# Reading a nanobody interface, edit by edit

The target is a bacterial GIY-YIG domain-containing protein.

Target sequence: MTVDILRPAWVYIVECADGTLYTGWAYDPDARARRHNSGQGAKYTRSRLPVRLVYREAVPDATAARKREYALKQLSRPAKLALIANELTANET

Starting nanobody, numbered sequentially along the chain: QLQLVESGGGLVQAGGSMRLSCAASRNVGRYIVGWHRQAPGKQRELVAKIYLEYTDYADSVKGRFTISRDNTKNTVYLQMNSLKVEDTAVYYCAAREPDGSWTYWGQGTQVTVSS

A model of the two together, with the target as the first chain:
């Protein structure tokens, strides 16, 4: 077998200029955020520029990314904000 | 660079209240802002954080402390009620990007709770 590593993908959240959150997936979330900001992204984000990347999560491949994207889209806004902010822990020692 | 300056600390009797302020040199509405504290000989611990309308607290302060933000003044507050001697510490305001670490820190303000 040739070493044809799975192409890692990412599920991500961007914060839009109006404070709303947009969830997507990409092979390169930084490049995808730049496409949003150039106006070449989703219709939702085009009217809410600029966006910034506030969350990313690596997954094994695009199939996992689509499943995880769907799961994140089901979260309430409070749950998304908690995910972005990480739950409070003892933690920056 | 983002600069943070704490104020409002001092001496207070147990059971009392105190409000800390963290003044930022520019808008911090898109940062995660937290209050940490460090008692002598102990590790620094995060006690409260705020990101947009989301707030969260350490178990040891839930129900007694409230973090809030006034974006018009670039200021984050920690309202501390029902203070205990165990709350005695230097309190630090800190800020981070959503996907970063606590990079920006104030100098700290001493809170001393006497019995």
């Amino acid at each position: 077998m040739t070493v044809d590593i799975l192409r890692p993908a990412w599920v991500y959240i961007v914060e839009c200029a109006d404070g709303t959150l947009y969830t997507g997936w990409a092979y390169d979330p930084d490049a995808r955020a730049r496409r949003h900001n150039s106006g070449q992204g989703a219709k939702y984000t085009r009217s809410r520029l600029p966006v910034r990347l506030v969350y990313r999560e690596a997954v094994p491949d695009a199939t996992a990314a689509r499943k995880r994207e769907y799961a994140l889209k089901q979260l309430s806004r409070p749950a998304k904000l908690a995910l972005i902010a990480n739950e409070l822990t003892a933690n920056e020692t | 660079q983002l600069q943070l300056v704490e104020s409002g600390g001092g001496l207070v009797q147990a059971g009392g209240s105190m409000r800390l302020s963290c003044a930022a040199s520019r808008n911090v509405g898109r940062y995660i802002v937290g209050w940490h504290r460090q008692a002598p000989g102990k590790q620094r611990e995060l006690v409260a954080k705020i990101y947009l309308e989301y707030t969260d607290y350490a178990d040891s302060v839930k129900g007694r402390f409230t973090i809030s933000r006034d974006n018009t003044k670039n200021t984050v507050y920690l309202q501390m009620n029902s203070l205990k001697v165990e709350d005695t510490a230097v309190y630090y305001c800190a800020a981070r990007e959503p996907d970063g670490s606590w990079t920006y820190w104030g100098q700290g303000t001493q809170v001393t709770v006497s019995s």

All structures and binding changes here are computed predictions, with no measurement to confirm them.

## Y51F and D56N

Is the mutant carrying Y51F and D56N predicted to bind more strongly than the starting binder? No, it appears to bind far more weakly, and has no reliable pose. In CDR2, Tyr51 lies against the target's helix at Leu81, Ile84 and Ala85 and hydrogen-bonds to target Glu15. Phenylalanine lacks the hydroxyl for that bond, a plausible cost. Binder Asp56 has no lasting target contact, but the two edits cannot be judged separately.

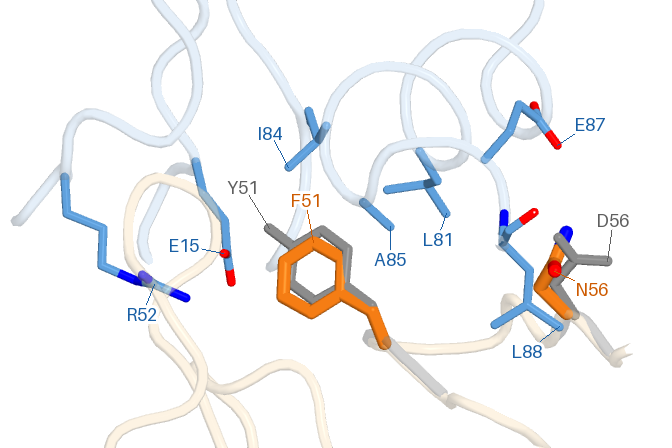
Y51F and D56N, with old side chains gray, new ones orange, and target residues including Glu15, Leu81 and Ile84 blue. Throughout, dashed lines are the polar contacts of just the one model drawn; the description keeps to bonds found in a majority of the models.

## L52D

May I ask whether L52D is bad news for binding? Yes, the prediction is very bad news, with no dependable placement on the target. Leu52 in CDR2 rests against target Leu81. Aspartate gives up that hydrophobic surface and would bring a negative charge near target Glu15, which probably repels it.

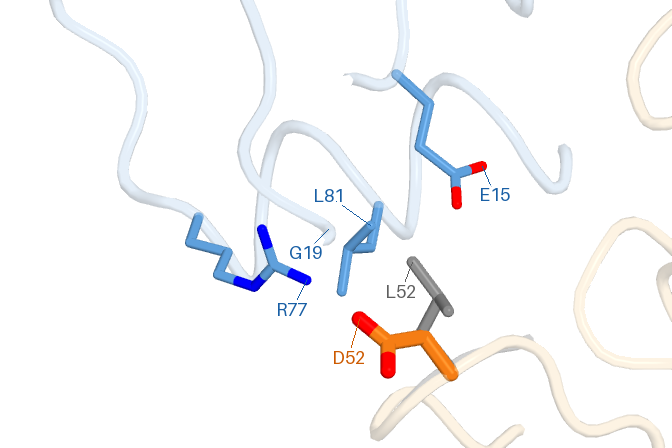
L52D beside target Glu15, Arg77 and Leu81.

## W102V

Is it true, as a colleague might think, that W102V binds more poorly than the best design so far? Yes, it is predicted to bind far more poorly, and no clear pose emerges. Trp102 in CDR3 has no steady contact with the target, so the contacts do not explain the loss.

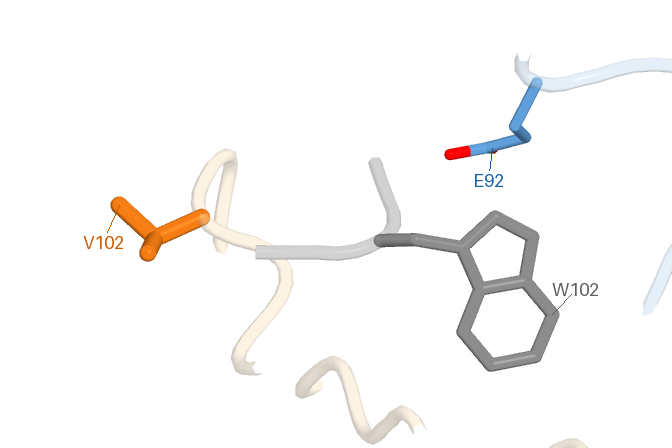
W102V with target Glu92.

## R30T

How should R30T rank against the best design so far? Far below it in predicted binding, without a convincing pose. Arg30 in CDR1 forms a salt bridge with target Glu15. It also lies against target Arg52, despite their like charges, and makes a backbone hydrogen bond there. Threonine is short and neutral, so it probably loses both the bridge and much of the packing.

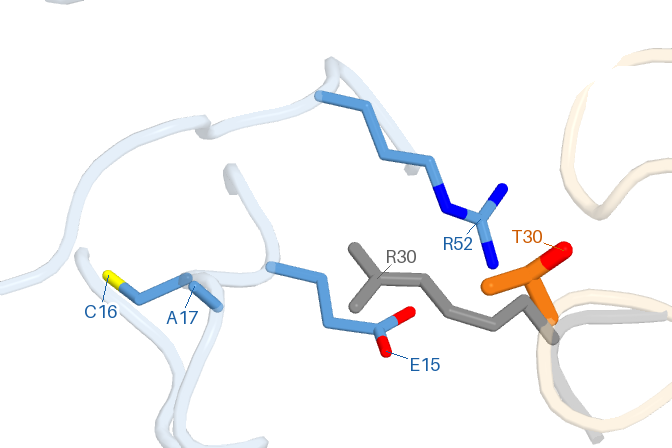
R30T near target Glu15 and Arg52.

## G100R

Might you tell me whether G100R makes this a weaker binder? Not weaker; it is predicted to be stronger, in fact, and the edit is carried forward. Neither glycine nor arginine at this CDR3 position holds a steady target contact. Nearby, binder Pro98 gains packing against target Ile84, while binder Glu97 loses its salt bridge to target Arg52. The benefit may be indirect, through the way the loop sits.

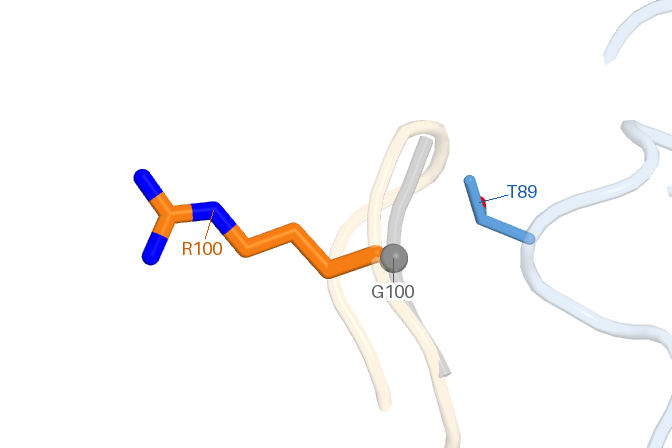
G100R with target Thr89.

## E53D and Y54N

Is the mutant with E53D and Y54N predicted to bind more strongly than the best design so far? No, it appears much weaker and cannot be placed reliably. In CDR2, Glu53 forms a salt bridge with target Arg77 and touches Leu81, while Tyr54 covers target Leu81, Ala82 and Ala85. Aspartate keeps the charge with less reach, and asparagine removes the ring. Either change could be responsible.

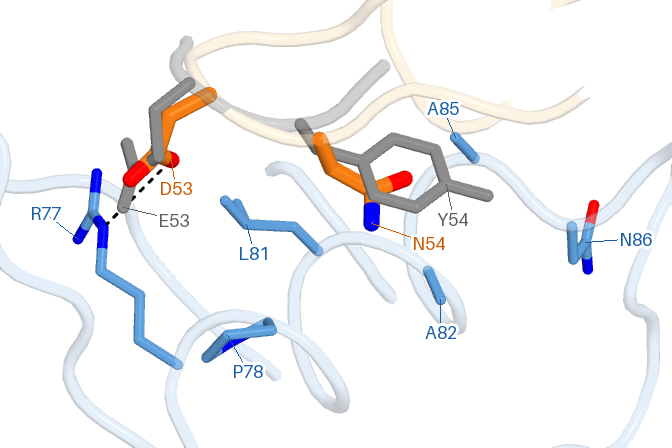
E53D and Y54N facing target Arg77, Leu81, Ala82 and Ala85.

## Y54T

Is Y54T, if I may ask, bad news for binding? Yes, the computed loss is large, and the pose is uncertain. This time binder Glu53 is intact, so replacing Tyr54 is enough to do the damage. Threonine retains a hydroxyl but is probably too small to cover the helix surface formed by target Leu81, Ala82 and Ala85.

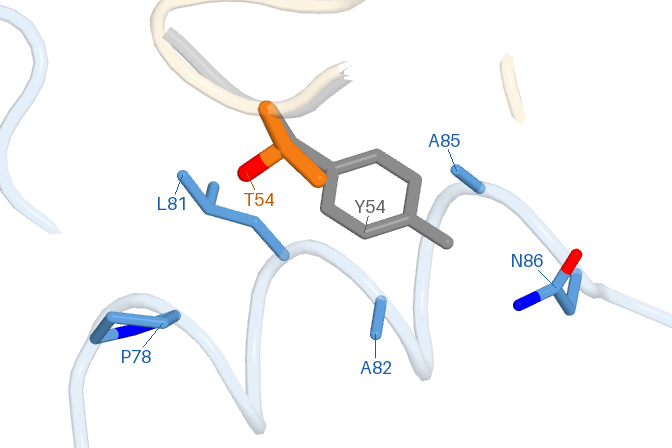
Y54T against target Leu81, Ala82 and Ala85.

## Y51L

Would you agree with a colleague who expects Y51L to bind more poorly than the best design so far? The prediction agrees, by a wide margin. Leucine still touches target Leu81, Ile84 and Ala85, but loses the hydrogen bond to Glu15. Packing also disappears between binder Arg30 and target Glu15, and between binder Pro98 and target Arg52. Hydrophobic contact alone seems insufficient here; tyrosine's shape, its hydroxyl or both may matter.

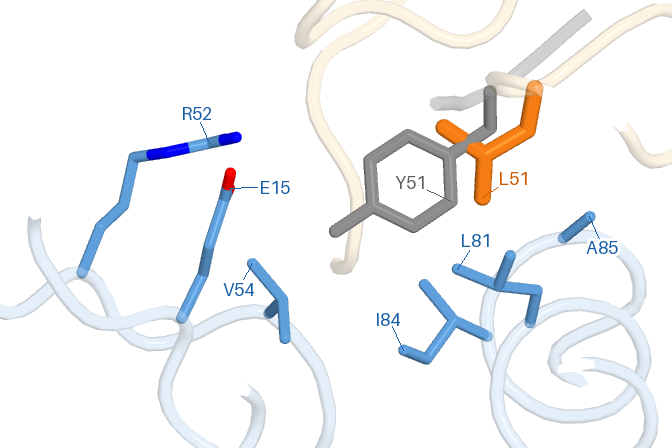
Y51L among target Glu15, Leu81, Ile84 and Ala85.

## R96D

Where should R96D rank against the best design so far? Far below it in modelled binding, with no trustworthy pose. Arg96 in CDR3 donates a hydrogen bond to the backbone of target Ala85, near the end of the helix. Exposed carbonyls at such helix ends generally suit a positive donor, so a short, negative aspartate is probably a poor match.

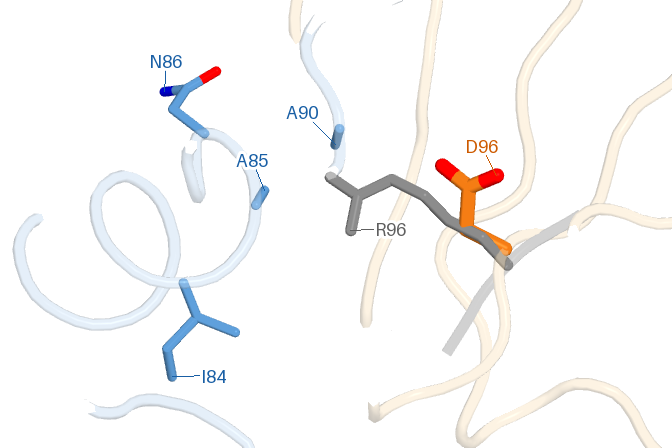
R96D near target Ile84, Ala85 and Asn86.

## L52R and D99S

I wonder, do L52R and D99S together weaken the binder? No, they strengthen its predicted binding, and both join G100R in the best design so far. Binder Leu52 only grazes target Glu15, Arg77 and Leu81 by this stage. Arginine in its place packs against Leu81 and forms a salt bridge with Glu15, although it approaches the target's own Arg52. In CDR3, Ser99 trades aspartate's salt bridge with target Arg56 for a hydrogen bond to target Glu87.

Binder Arg96 also gains a salt bridge with target Glu92, while binder Arg30 lets go of Glu15 and binder Pro98 leaves target Arg52. One arginine seems to take over Glu15 from another, but neither edit can be credited alone.

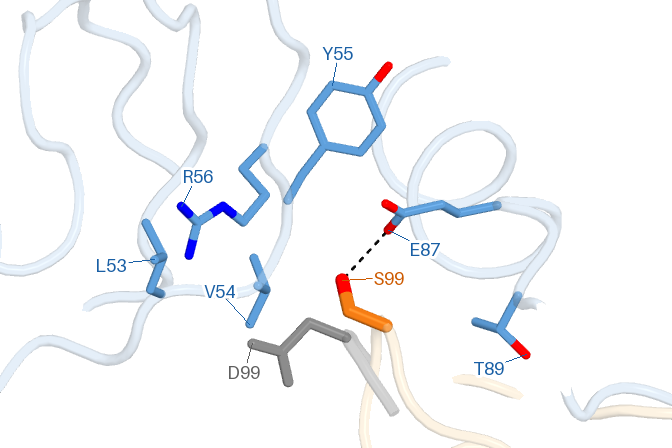
D99S near target Arg56 and Glu87.

## S101R

Is S101R predicted to bind more strongly than the best design so far? No, it appears comparable and is not kept. Ser101 in CDR3 rests against target Asn91, whereas arginine only brushes target Leu88, Glu92 and Thr93. The added charge finds no salt bridge, which may be why little changes.

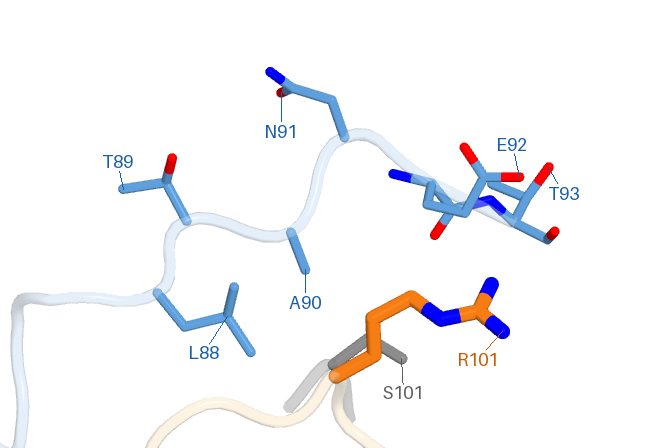
S101R beside target Leu88, Asn91, Glu92 and Thr93.

## R52F and P98M

May I ask whether R52F with P98M is bad news for the binder? Yes, predicted binding falls sharply. Phenylalanine touches target Glu15, Gly19 and Leu81 but cannot replace the salt bridge to Glu15. In CDR3, methionine keeps proline's contact with target Val54 and loses the one with Ile84. The lost charge pair and the altered loop may both contribute.

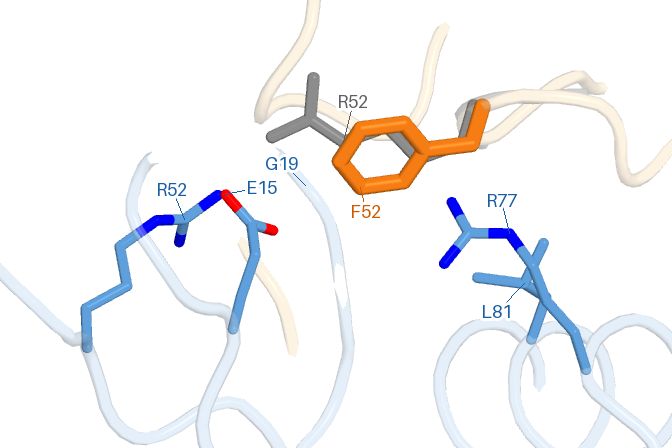
The binder's R52F edit near target Glu15, Gly19 and Leu81.

## R96Y

Suppose a colleague says R96Y binds more poorly than the best design so far: is that true? Yes, it is predicted to be far poorer, with no settled pose. Binder Arg96 now both hydrogen-bonds to the backbone of target Ala85 and pairs with target Glu92. Tyrosine, like aspartate before it, lacks a flexible, positively charged side chain, which this position appears to need.

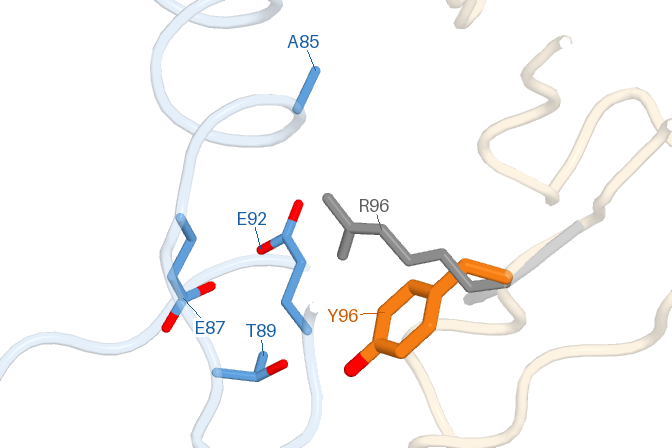
R96Y near target Ala85, Glu87 and Glu92.

## Y51R and E53M

How should the mutant with Y51R and E53M rank against the best design so far? Far below it in expected binding, with its placement unresolved. Arginine would put a charge where binder Tyr51 meets the hydrophobic target residues Leu81, Ile84 and Ala85. Methionine cannot keep binder Glu53's salt bridge to target Arg77. Both are plausible costs, and this mutant does not separate them.

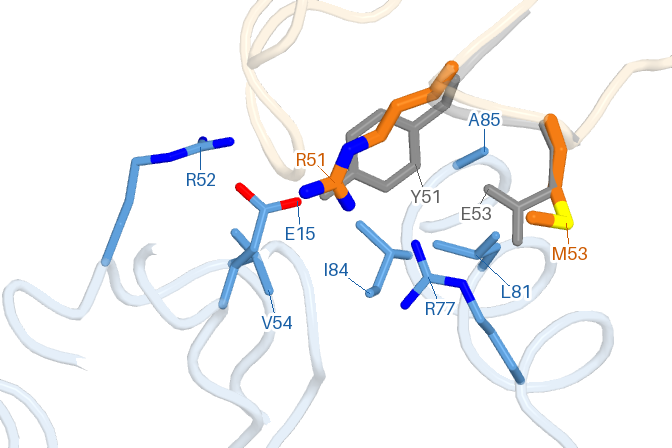
Y51R and E53M facing target Glu15, Arg77, Leu81 and Ile84.

## R30H

Could you tell me whether R30H makes a weaker binder? Not weaker, just about equivalent in the prediction, so Arg30 stays. Histidine still lies against target Arg52, without the backbone hydrogen bond. That target residue also no longer has a like charge close by from binder position 30 or 52, which may offset the loss.

Why is histidine tolerated when threonine is not? Its ring may pack better, or Arg30 may matter less now that binder Arg52 pairs with target Glu15. The two edits are made on different designs, so we cannot tell.

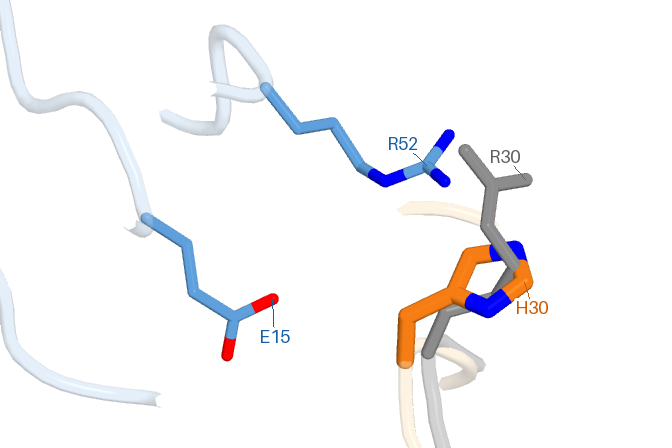
R30H beside target Glu15 and Arg52.

## W102E

Is W102E predicted to bind more strongly than the best design so far? Yes, it appears stronger, and the edit is kept. Binder Trp102 only grazes target Glu92, and glutamate makes no steady contact, but the pose shifts. Binder Ile32 and His36 now meet target Leu88, and binder Leu46 meets target Thr89. Hydrogen bonds are lost from binder Arg30, Tyr51 and Tyr54 to target Arg52, Glu15 and Asn86, respectively.

The gain plausibly comes from the new packing. Valine here fares badly in the starting design, so simply removing tryptophan is not a sufficient explanation, and the contacts do not show why glutamate differs.

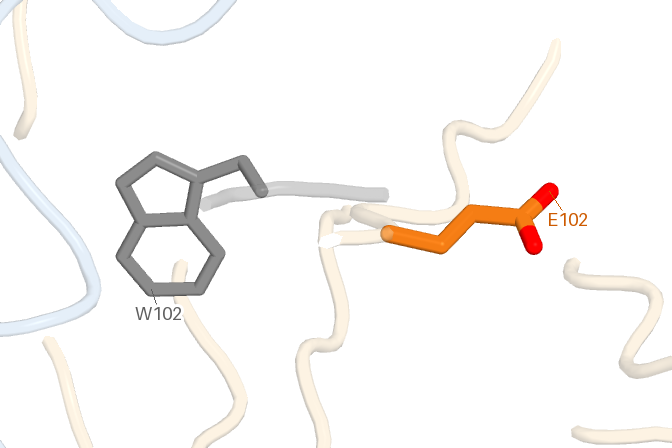
W102E, with no target residue close enough to be drawn.

## L52R, D99S, G100R and W102E together

The best design overall carries these four edits. It is predicted to bind far better than the start, with a confidently modelled interface.

Its sequence: QLQLVESGGGLVQAGGSMRLSCAASRNVGRYIVGWHRQAPGKQRELVAKIYREYTDYADSVKGRFTISRDNTKNTVYLQMNSLKVEDTAVYYCAAREPSRSETYWGQGTQVTVSS

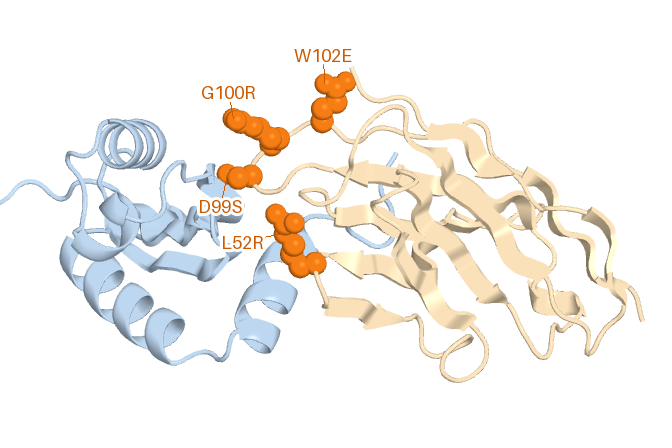
The whole complex, with the target pale blue, the binder pale orange, and the side chains of L52R, D99S, G100R and W102E as orange spheres.

What, then, does this target want from a binder? The predictions favor tyrosines at binder positions 51 and 54, covering the target helix at Leu81, Ala82, Ile84 and Ala85. Beside them they favor long, complementary charges, with binder Arg52 facing target Glu15 and binder Glu53 facing target Arg77, though the evidence for both comes largely from paired edits.

In CDR3, they favor arginine at 96, which ends up paired with target Glu87. Binder Glu97 pairs with target Arg52, Pro98 fits against target Val54 and Ile84, and Ser99 hydrogen-bonds to target Arg56 and Glu87. Binder Arg100 and Glu102 seem to help indirectly, while framework His36 and Leu46 hold the target loop from Leu88 to Ala90. Binder position 30 lies against target Arg52 and accepts arginine or histidine in a design where Glu15 has another partner.

The predictions argue against shrinking either tyrosine, placing an acid at binder position 52, or replacing Arg96 with an acid or an aromatic ring. They also disfavor threonine at 30 and valine at 102, at least in the starting design.